# Fitting a minibinder to a helical surface

The surface our binder covers is built from helices and neighbouring loops, with hydrophobic side chains lying among polar and charged ones. It belongs to a nucleotidyltransferase substrate binding protein like protein from Bacillota.

Here is the target: MNNRDFQIISKIFKEIEVVEDLIVGFNLEKFSSDERTKRAVCMTIINIGELTKSLTEDFKDAYNNIPWKSIAGMRDITAHKYQTLKVGDVWVTILNDIPKLKVQLNEILKDVLD

And here is our 81-residue starting minibinder: SRSLRELARDALDALEFSGADSPRARRIKERLREIIERPSDEEIKRELEEALDEILEGVPFDFSIFREGFARIREEVIAYQ

Predicted starting complex, target first:
């Protein structure tokens, strides 16, 4: 893994931690009514997808169990379809899907440190 | 409110953004491109409902945001007019 790919993975991991911090103590009702938090979460999802687009192809091939195209696509749907994006769909994604991605990224970061 | 043609375009965009690239996903994308060009709302509505059913039944997604988006488009198509 080159240093740039490692920096990108570290940045993605930090963006996930930002999402977790933003929603501490939230439920769907509170999230739905909190415009500042919704916007911050959506920007963070966009950042994750944008960072993913900067990874080298060699790196993505080495960790092909991670759905890199779909992660990048979250940026596209969030940025381009924001007007039709339902807050409940974002909420389910944060609760169910993002933690799985976090585990996968942590495994990469542990590999590099070994 | 969105037109049927706009809903078909949104479905195509969402499928492209999802990264789905199986032979089934590719065929559904081609169908959606054809559906967008249909001259009548009745043809668009019927064919789009079928395509959305096939997406929801047969295309796996890694993130809930994609699958839930198709479910909402389907609800709008069913409710159209």
């Amino acid at each position: 893994m080159n240093n740039r790919d490692f920096q990108i993975i570290s940045k993605i991991f930090k963006e996930i931690e930002v999402v977790e911090d933003l929603i501490v103590g939230f439920n769907l009702e509170k999230f739905s009514s909190d415009e500042r938090t919704k916007r911050a979460v959506c920007m963070t999802i966009i950042n994750i997808g944008e960072l993913t687009k900067s990874l080298t192809e060699d790196f993505k091939d080495a960790y092909n169990n991670i759905p890199w195209k779909s992660i990048a696509g979250m940026r596209d749907i969030t940025a381009h379809k924001y007007q039709t994006l339902k807050v409940g769909d974002v909420w389910v994604t944060i609760l169910n899907d993002i933690p799985k991605l976090k585990v996968q990224l942590n495994e990469i970061l542990k590999d590099v440190l070994d | 409110s969105r037109s049927l043609r706009e809903l078909a375009r949104d479905a195509l965009d969402a499928l492209e953004f999802s990264g789905a690239d199986s032979p089934r996903a590719r065929r559904i994308k081609e169908r959606l491109r054809e559906i967008i060009e249909r001259p009548s709302d009745e043809e668009i509505k019927r064919e789009l409902e079928e395509a959305l059913d096939e997406i929801l039944e047969g295309v796996p997604f890694d993130f809930s945001i994609f699958r839930e988006g198709f479910a909402r488009i389907r609800e709008e198509v069913i409710a159209y007019q």

Every structure and binding outcome we discuss is a computer prediction, with nothing measured in an experiment. Each step makes one or more swaps in the template, meaning the best binder so far.

## D10F

We begin with D10F, and predicted binding stays level. In the binder's first helix, aspartate gives up a salt bridge to target K81, while phenylalanine settles against target I77 and H80. The exchange may simply break even, and we keep the template.

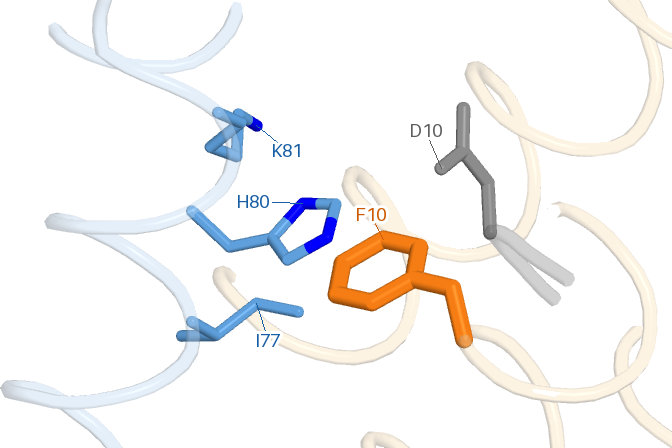
D10F, with the old side chain gray, the new one orange, and target I77, H80 and K81 blue. The close-ups each come from a single predicted structure, whose polar contacts are dashed; the text follows the consensus of the predictions, so the two can differ.

## F17M and R72E

Together, F17M and R72E are expected to hurt. Methionine, in helix 1, still touches target D76 and I77 but misses H80. In helix 4, glutamate replaces a salt bridge to target D89 with a meeting of negative charges. Either swap could be responsible.

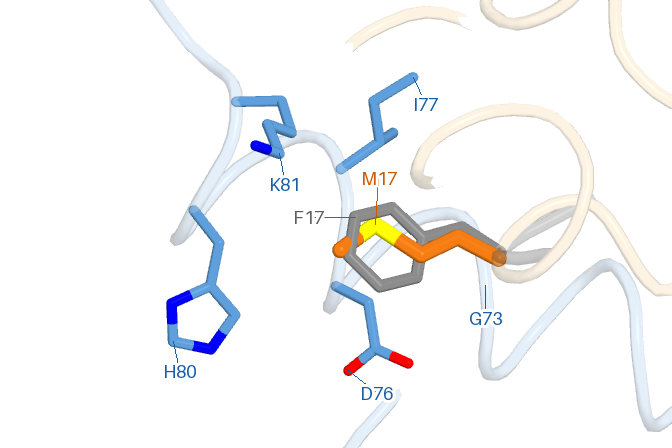
F17M beside target D76, I77 and H80.

## D10N, I65E, E68R and R72K

Combining D10N, I65E, E68R and R72K brings a large predicted loss. The binder cannot be placed reliably, so we have no new contacts to read. One suspect is the charge at position 65, where isoleucine lies against target I77 and L85.

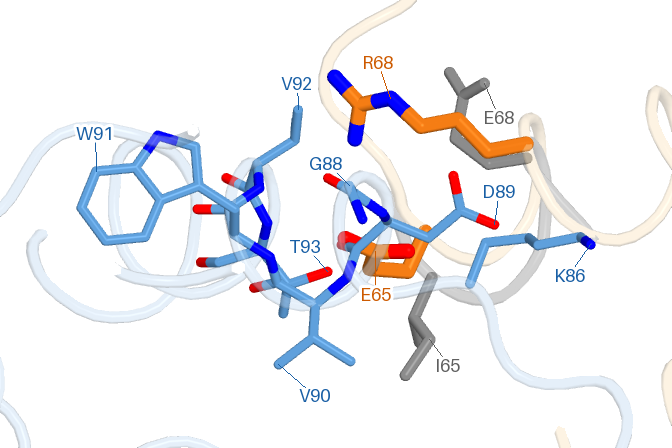
I65E and E68R near target D89, V92 and T93.

## D13W, S18N, F66S and R72A

Next come D13W, S18N, F66S and R72A, which are expected to hurt badly. Again the placement is uncertain. The swaps remove the side chains that form salt bridges to target K81 and D89, along with a ring covering target S70, G73, M74 and I77. We cannot separate those costs.

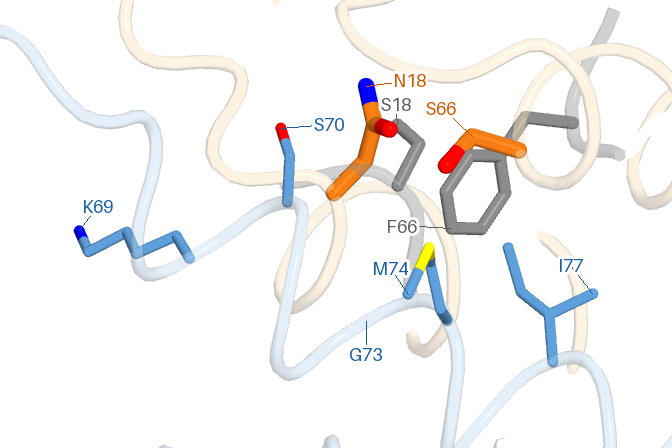
F66S and S18N with target S70, G73, M74 and I77.

## I65Q

I65Q, on its own, gives a large predicted loss. Glutamine loses this helix 4 position's contacts with target I77 and L85, and the backbone hydrogen bond moves from target T93 to D97. An amide is costly to pull out of water, so we can infer that this spot prefers a hydrophobic side chain.

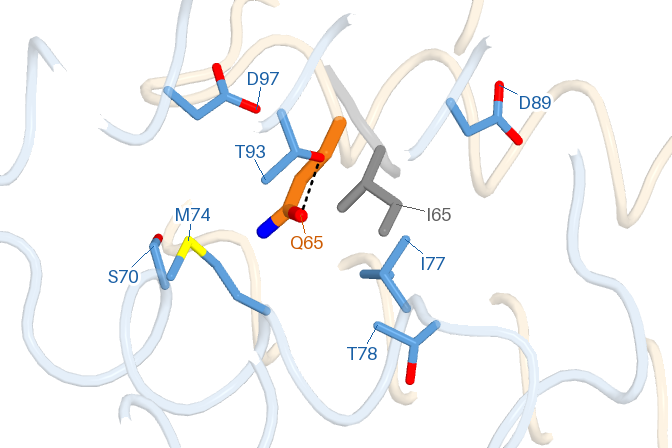
I65Q among target I77, T93 and D97.

## S1G and G69Q

With S1G and G69Q, we get a predicted gain. Binder position 1 makes no lasting contact either way. In helix 4, glycine only grazes target D89, whereas glutamine reaches target I77, and binder I65 now also rests against target T93. Better filling is a plausible cause, though neither swap is tested alone. Both enter the template.

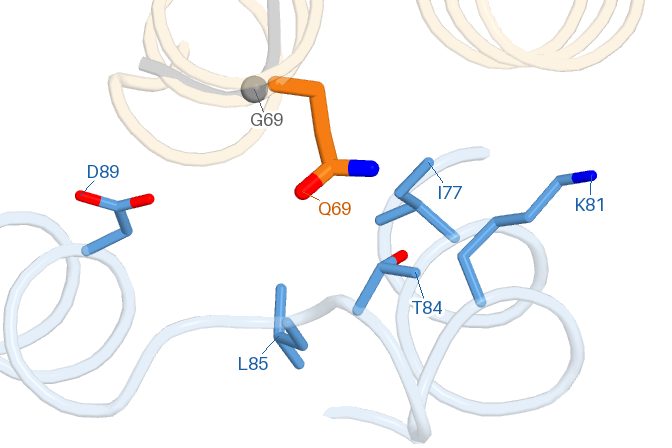
G69Q beside target I77, L85 and D89.

## R2I, D13E, D62P and F66H

The set R2I, D13E, D62P and F66H is expected to hurt. Glutamate preserves the salt bridge to target K81, but isoleucine lets go of target T84, and proline loses target S70. Histidine hydrogen-bonds to the backbone of that serine while giving up target M74 and I77. The new bond may not repay the lost packing.

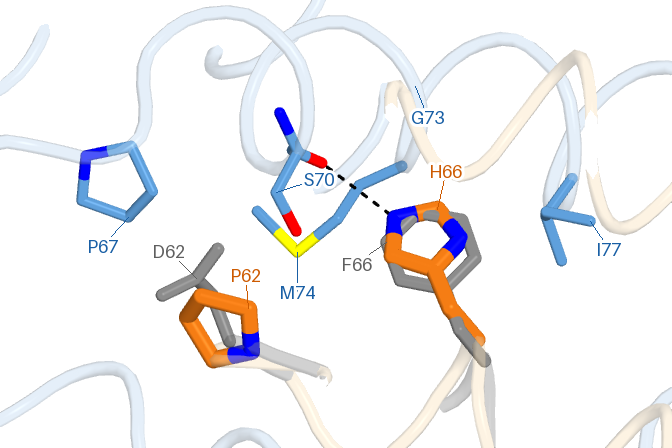
F66H and D62P with target P67, S70, M74 and I77.

## F17V, D62T, F63V and R72S

F17V, D62T, F63V and R72S produce a steep predicted loss. Look at binder F63, in the loop before helix 4: its ring spans target P67, S70, I71, M74 and D97, while valine keeps only S70 and M74. Elsewhere, V17 loses target I77 and H80, T62 loses target S70, and S72 cannot form the salt bridge to target D89. Smaller side chains probably leave too much uncovered.

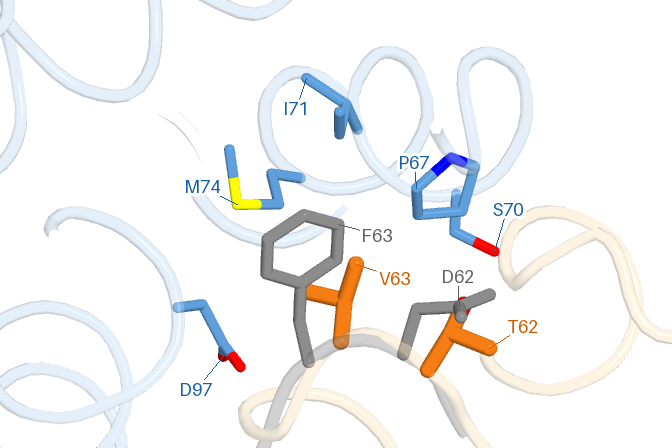
F63V and D62T near target P67, S70, I71 and D97.

## F17L, F63V, E68D and R72L

Now take F17L, F63V, E68D and R72L: the predicted loss is large. No dependable arrangement emerges, so contacts cannot explain it. As in the previous step, though, the binder gives up its rings at 17 and 63 and its positive charge at 72.

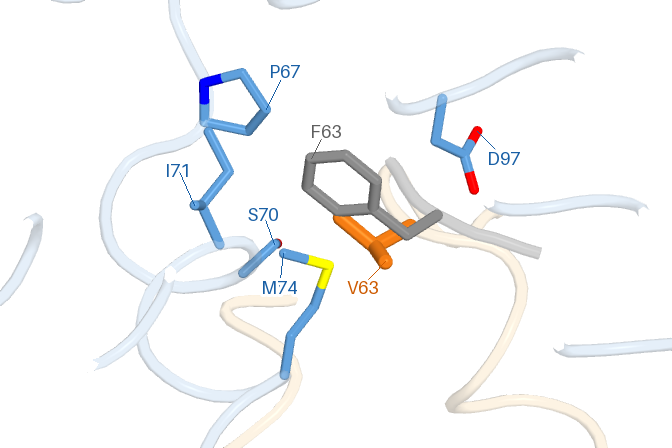
F63V among target P67, I71, M74 and D97.

## E68S

E68S is expected to hurt. That may surprise you, because glutamate in helix 4 sits close to the negative target D89, and serine replaces that repulsion with a hydrogen bond while touching target K86. However, binder R72 loses its salt bridge to D89, and binder R2 leaves target T84. Those losses may outweigh the relief.

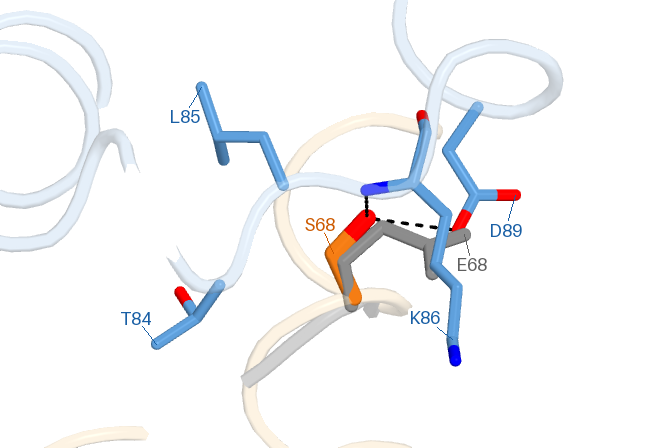
E68S with target T84, K86 and D89.

## E68L

At the same position, E68L is expected to help. Leucine also removes the repulsion, but it lies against target D89 and V92, and binder R72 keeps its salt bridge. Given the serine result, removing the charge seems insufficient; the hydrophobic contact and the preserved bridge probably make the difference. L68 joins the template.

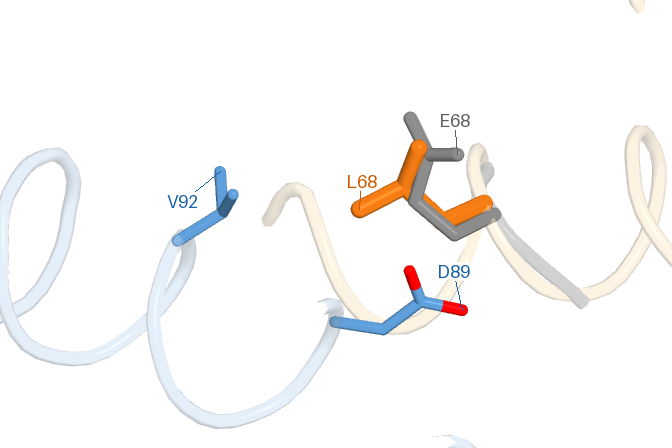
E68L beside target D89 and V92.

## D10F, D62P, F66Y and Q69F

D10F, D62P, F66Y and Q69F together yield a predicted gain. F69 extends beyond target I77 to Y82, T84 and L85. Y66 keeps a ring against target I77 and adds hydrogen bonds to the backbone of target S70 and M74. P62 rests on target P67 and S70.

Meanwhile, binder positions 10 and 13 trade their salt bridges with target K81 for contact with target Y82, and binder R2 hydrogen-bonds to the Y82 backbone and target T84. No single swap can claim the credit, and all four enter the template.

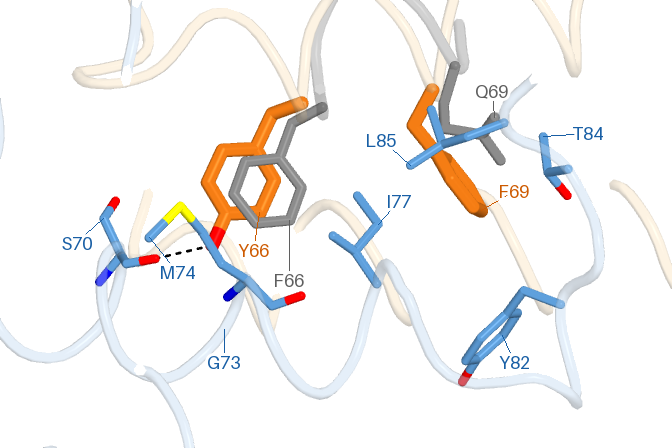
F66Y and Q69F with target S70, M74, I77, Y82 and L85.

## R2L, F10L, F63L and Y66L

The leucine swaps R2L, F10L, F63L and Y66L are expected to hurt severely. Positions 2 and 10 disengage, and binder D13 and F17 also lose target Y82. L63 touches target M74 but misses P67 and L101, and L66 lacks tyrosine's hydrogen bonds. Hydrophobicity alone apparently cannot replace these shapes and polar groups.

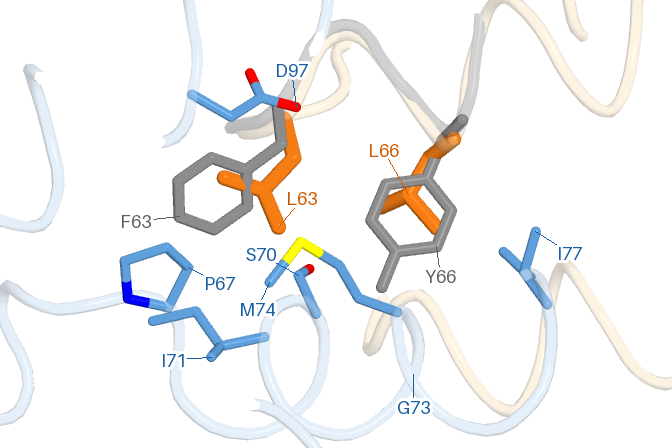
F63L and Y66L among target P67, S70, M74 and I77.

## D13I

For D13I, we see a predicted loss. Aspartate in helix 1 touches target Y82 and hydrogen-bonds to it, while isoleucine finds no stable partner. This suggests that the polar contact is useful.

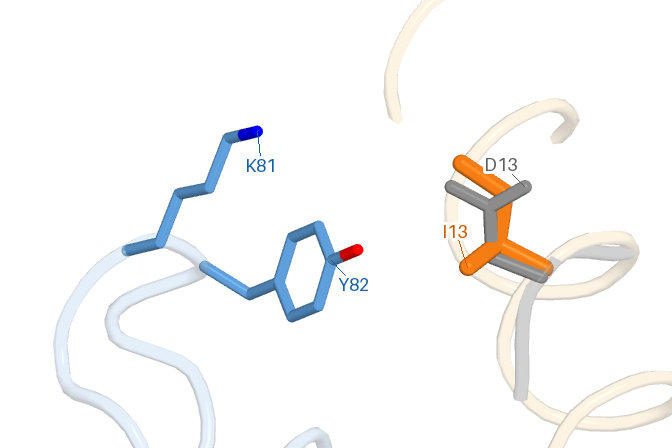
D13I near target K81 and Y82.

## D13F and S18P

Pairing D13F with S18P leads to a heavy predicted loss. Phenylalanine touches target D76 and Y82 but lacks aspartate's hydrogen bond. Proline only brushes target S70, although binder F17 picks up backbone hydrogen bonds there. Lacking an amide hydrogen, proline may also disturb helix 1.

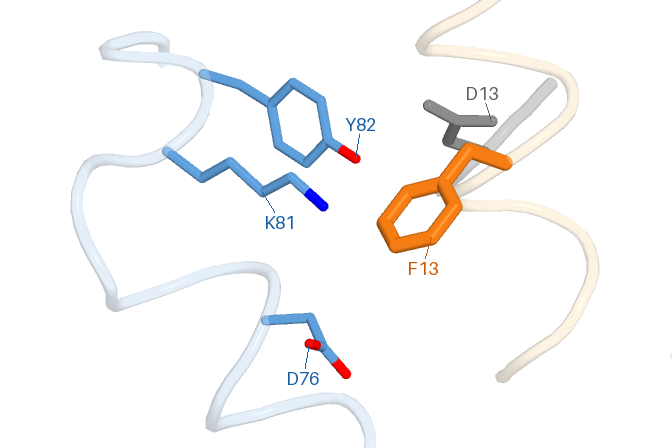
D13F beside target D76, K81 and Y82.

## I65E

By itself, I65E is expected to hurt greatly. Glutamate hydrogen-bonds to target T78 and still touches L85 and T93, but loses target M74 and I77. As with glutamine, the likely problem is a polar group in hydrophobic surroundings, this time carrying a charge.

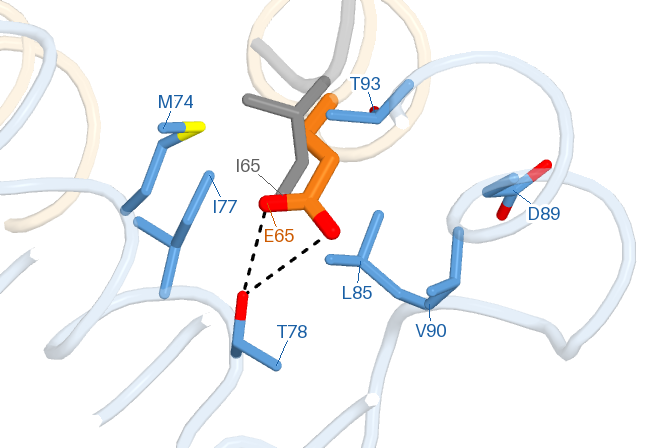
I65E among target M74, I77, T78 and L85.

## R2Q, S18E, F63K and R72Y

R2Q, S18E, F63K and R72Y give a large predicted loss. Without a trustworthy placement, we can only reason from the template. Lysine brings charge to where binder F63 meets target P67, I71 and L101, and tyrosine cannot maintain the salt bridge to target D89.

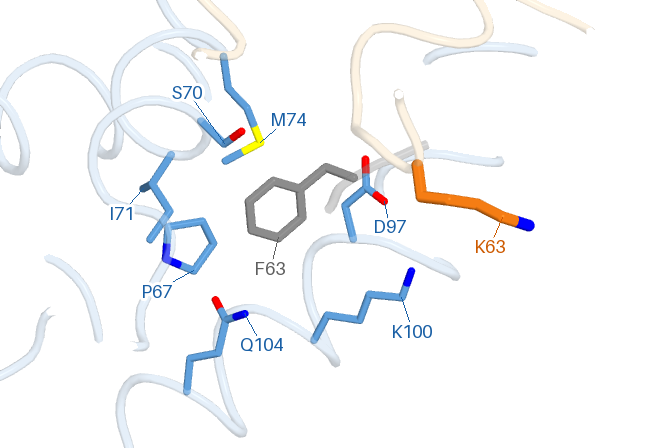
F63K with target P67, I71 and D97.

## What this target wants

The best design is the template that emerges from D10F, D62P, F66Y and Q69F, also carrying S1G and E68L. Its predicted binding is far better than the starting design's, and its interface is modelled with confidence.

Here is its sequence: GRSLRELARFALDALEFSGADSPRARRIKERLREIIERPSDEEIKRELEEALDEILEGVPFPFSIYRLFFARIREEVIAYQ

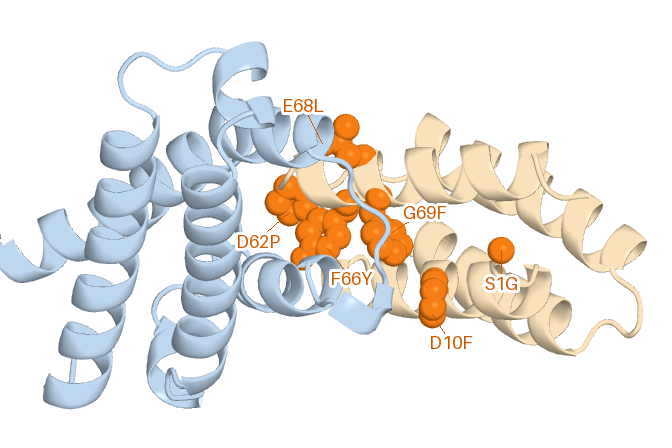
The final complex, with the target pale blue, the binder pale orange, and side chains that differ from the start as orange spheres.

The predictions favor a hydrophobic centre built on the binder's helix 4 and the loop before it. The clearest evidence is for isoleucine at 65, against target M74, I77 and L85, and leucine at 68, against target V92. Combined swaps also support large rings: F63 by target P67 and I71, Y66 bonding to the target backbone, and F69 by target Y82 and L85.

Around that centre, the predictions favor matched polar partners: binder D13 for target Y82 and, less directly, binder R72 for target D89 and binder R2 for target T84. They argue against a polar or charged side chain at 65 and, from grouped swaps, against shrinking the rings at 17, 63 and 66. And when a swap offers a new hydrogen bond, check what packing or neighbouring salt bridge it costs.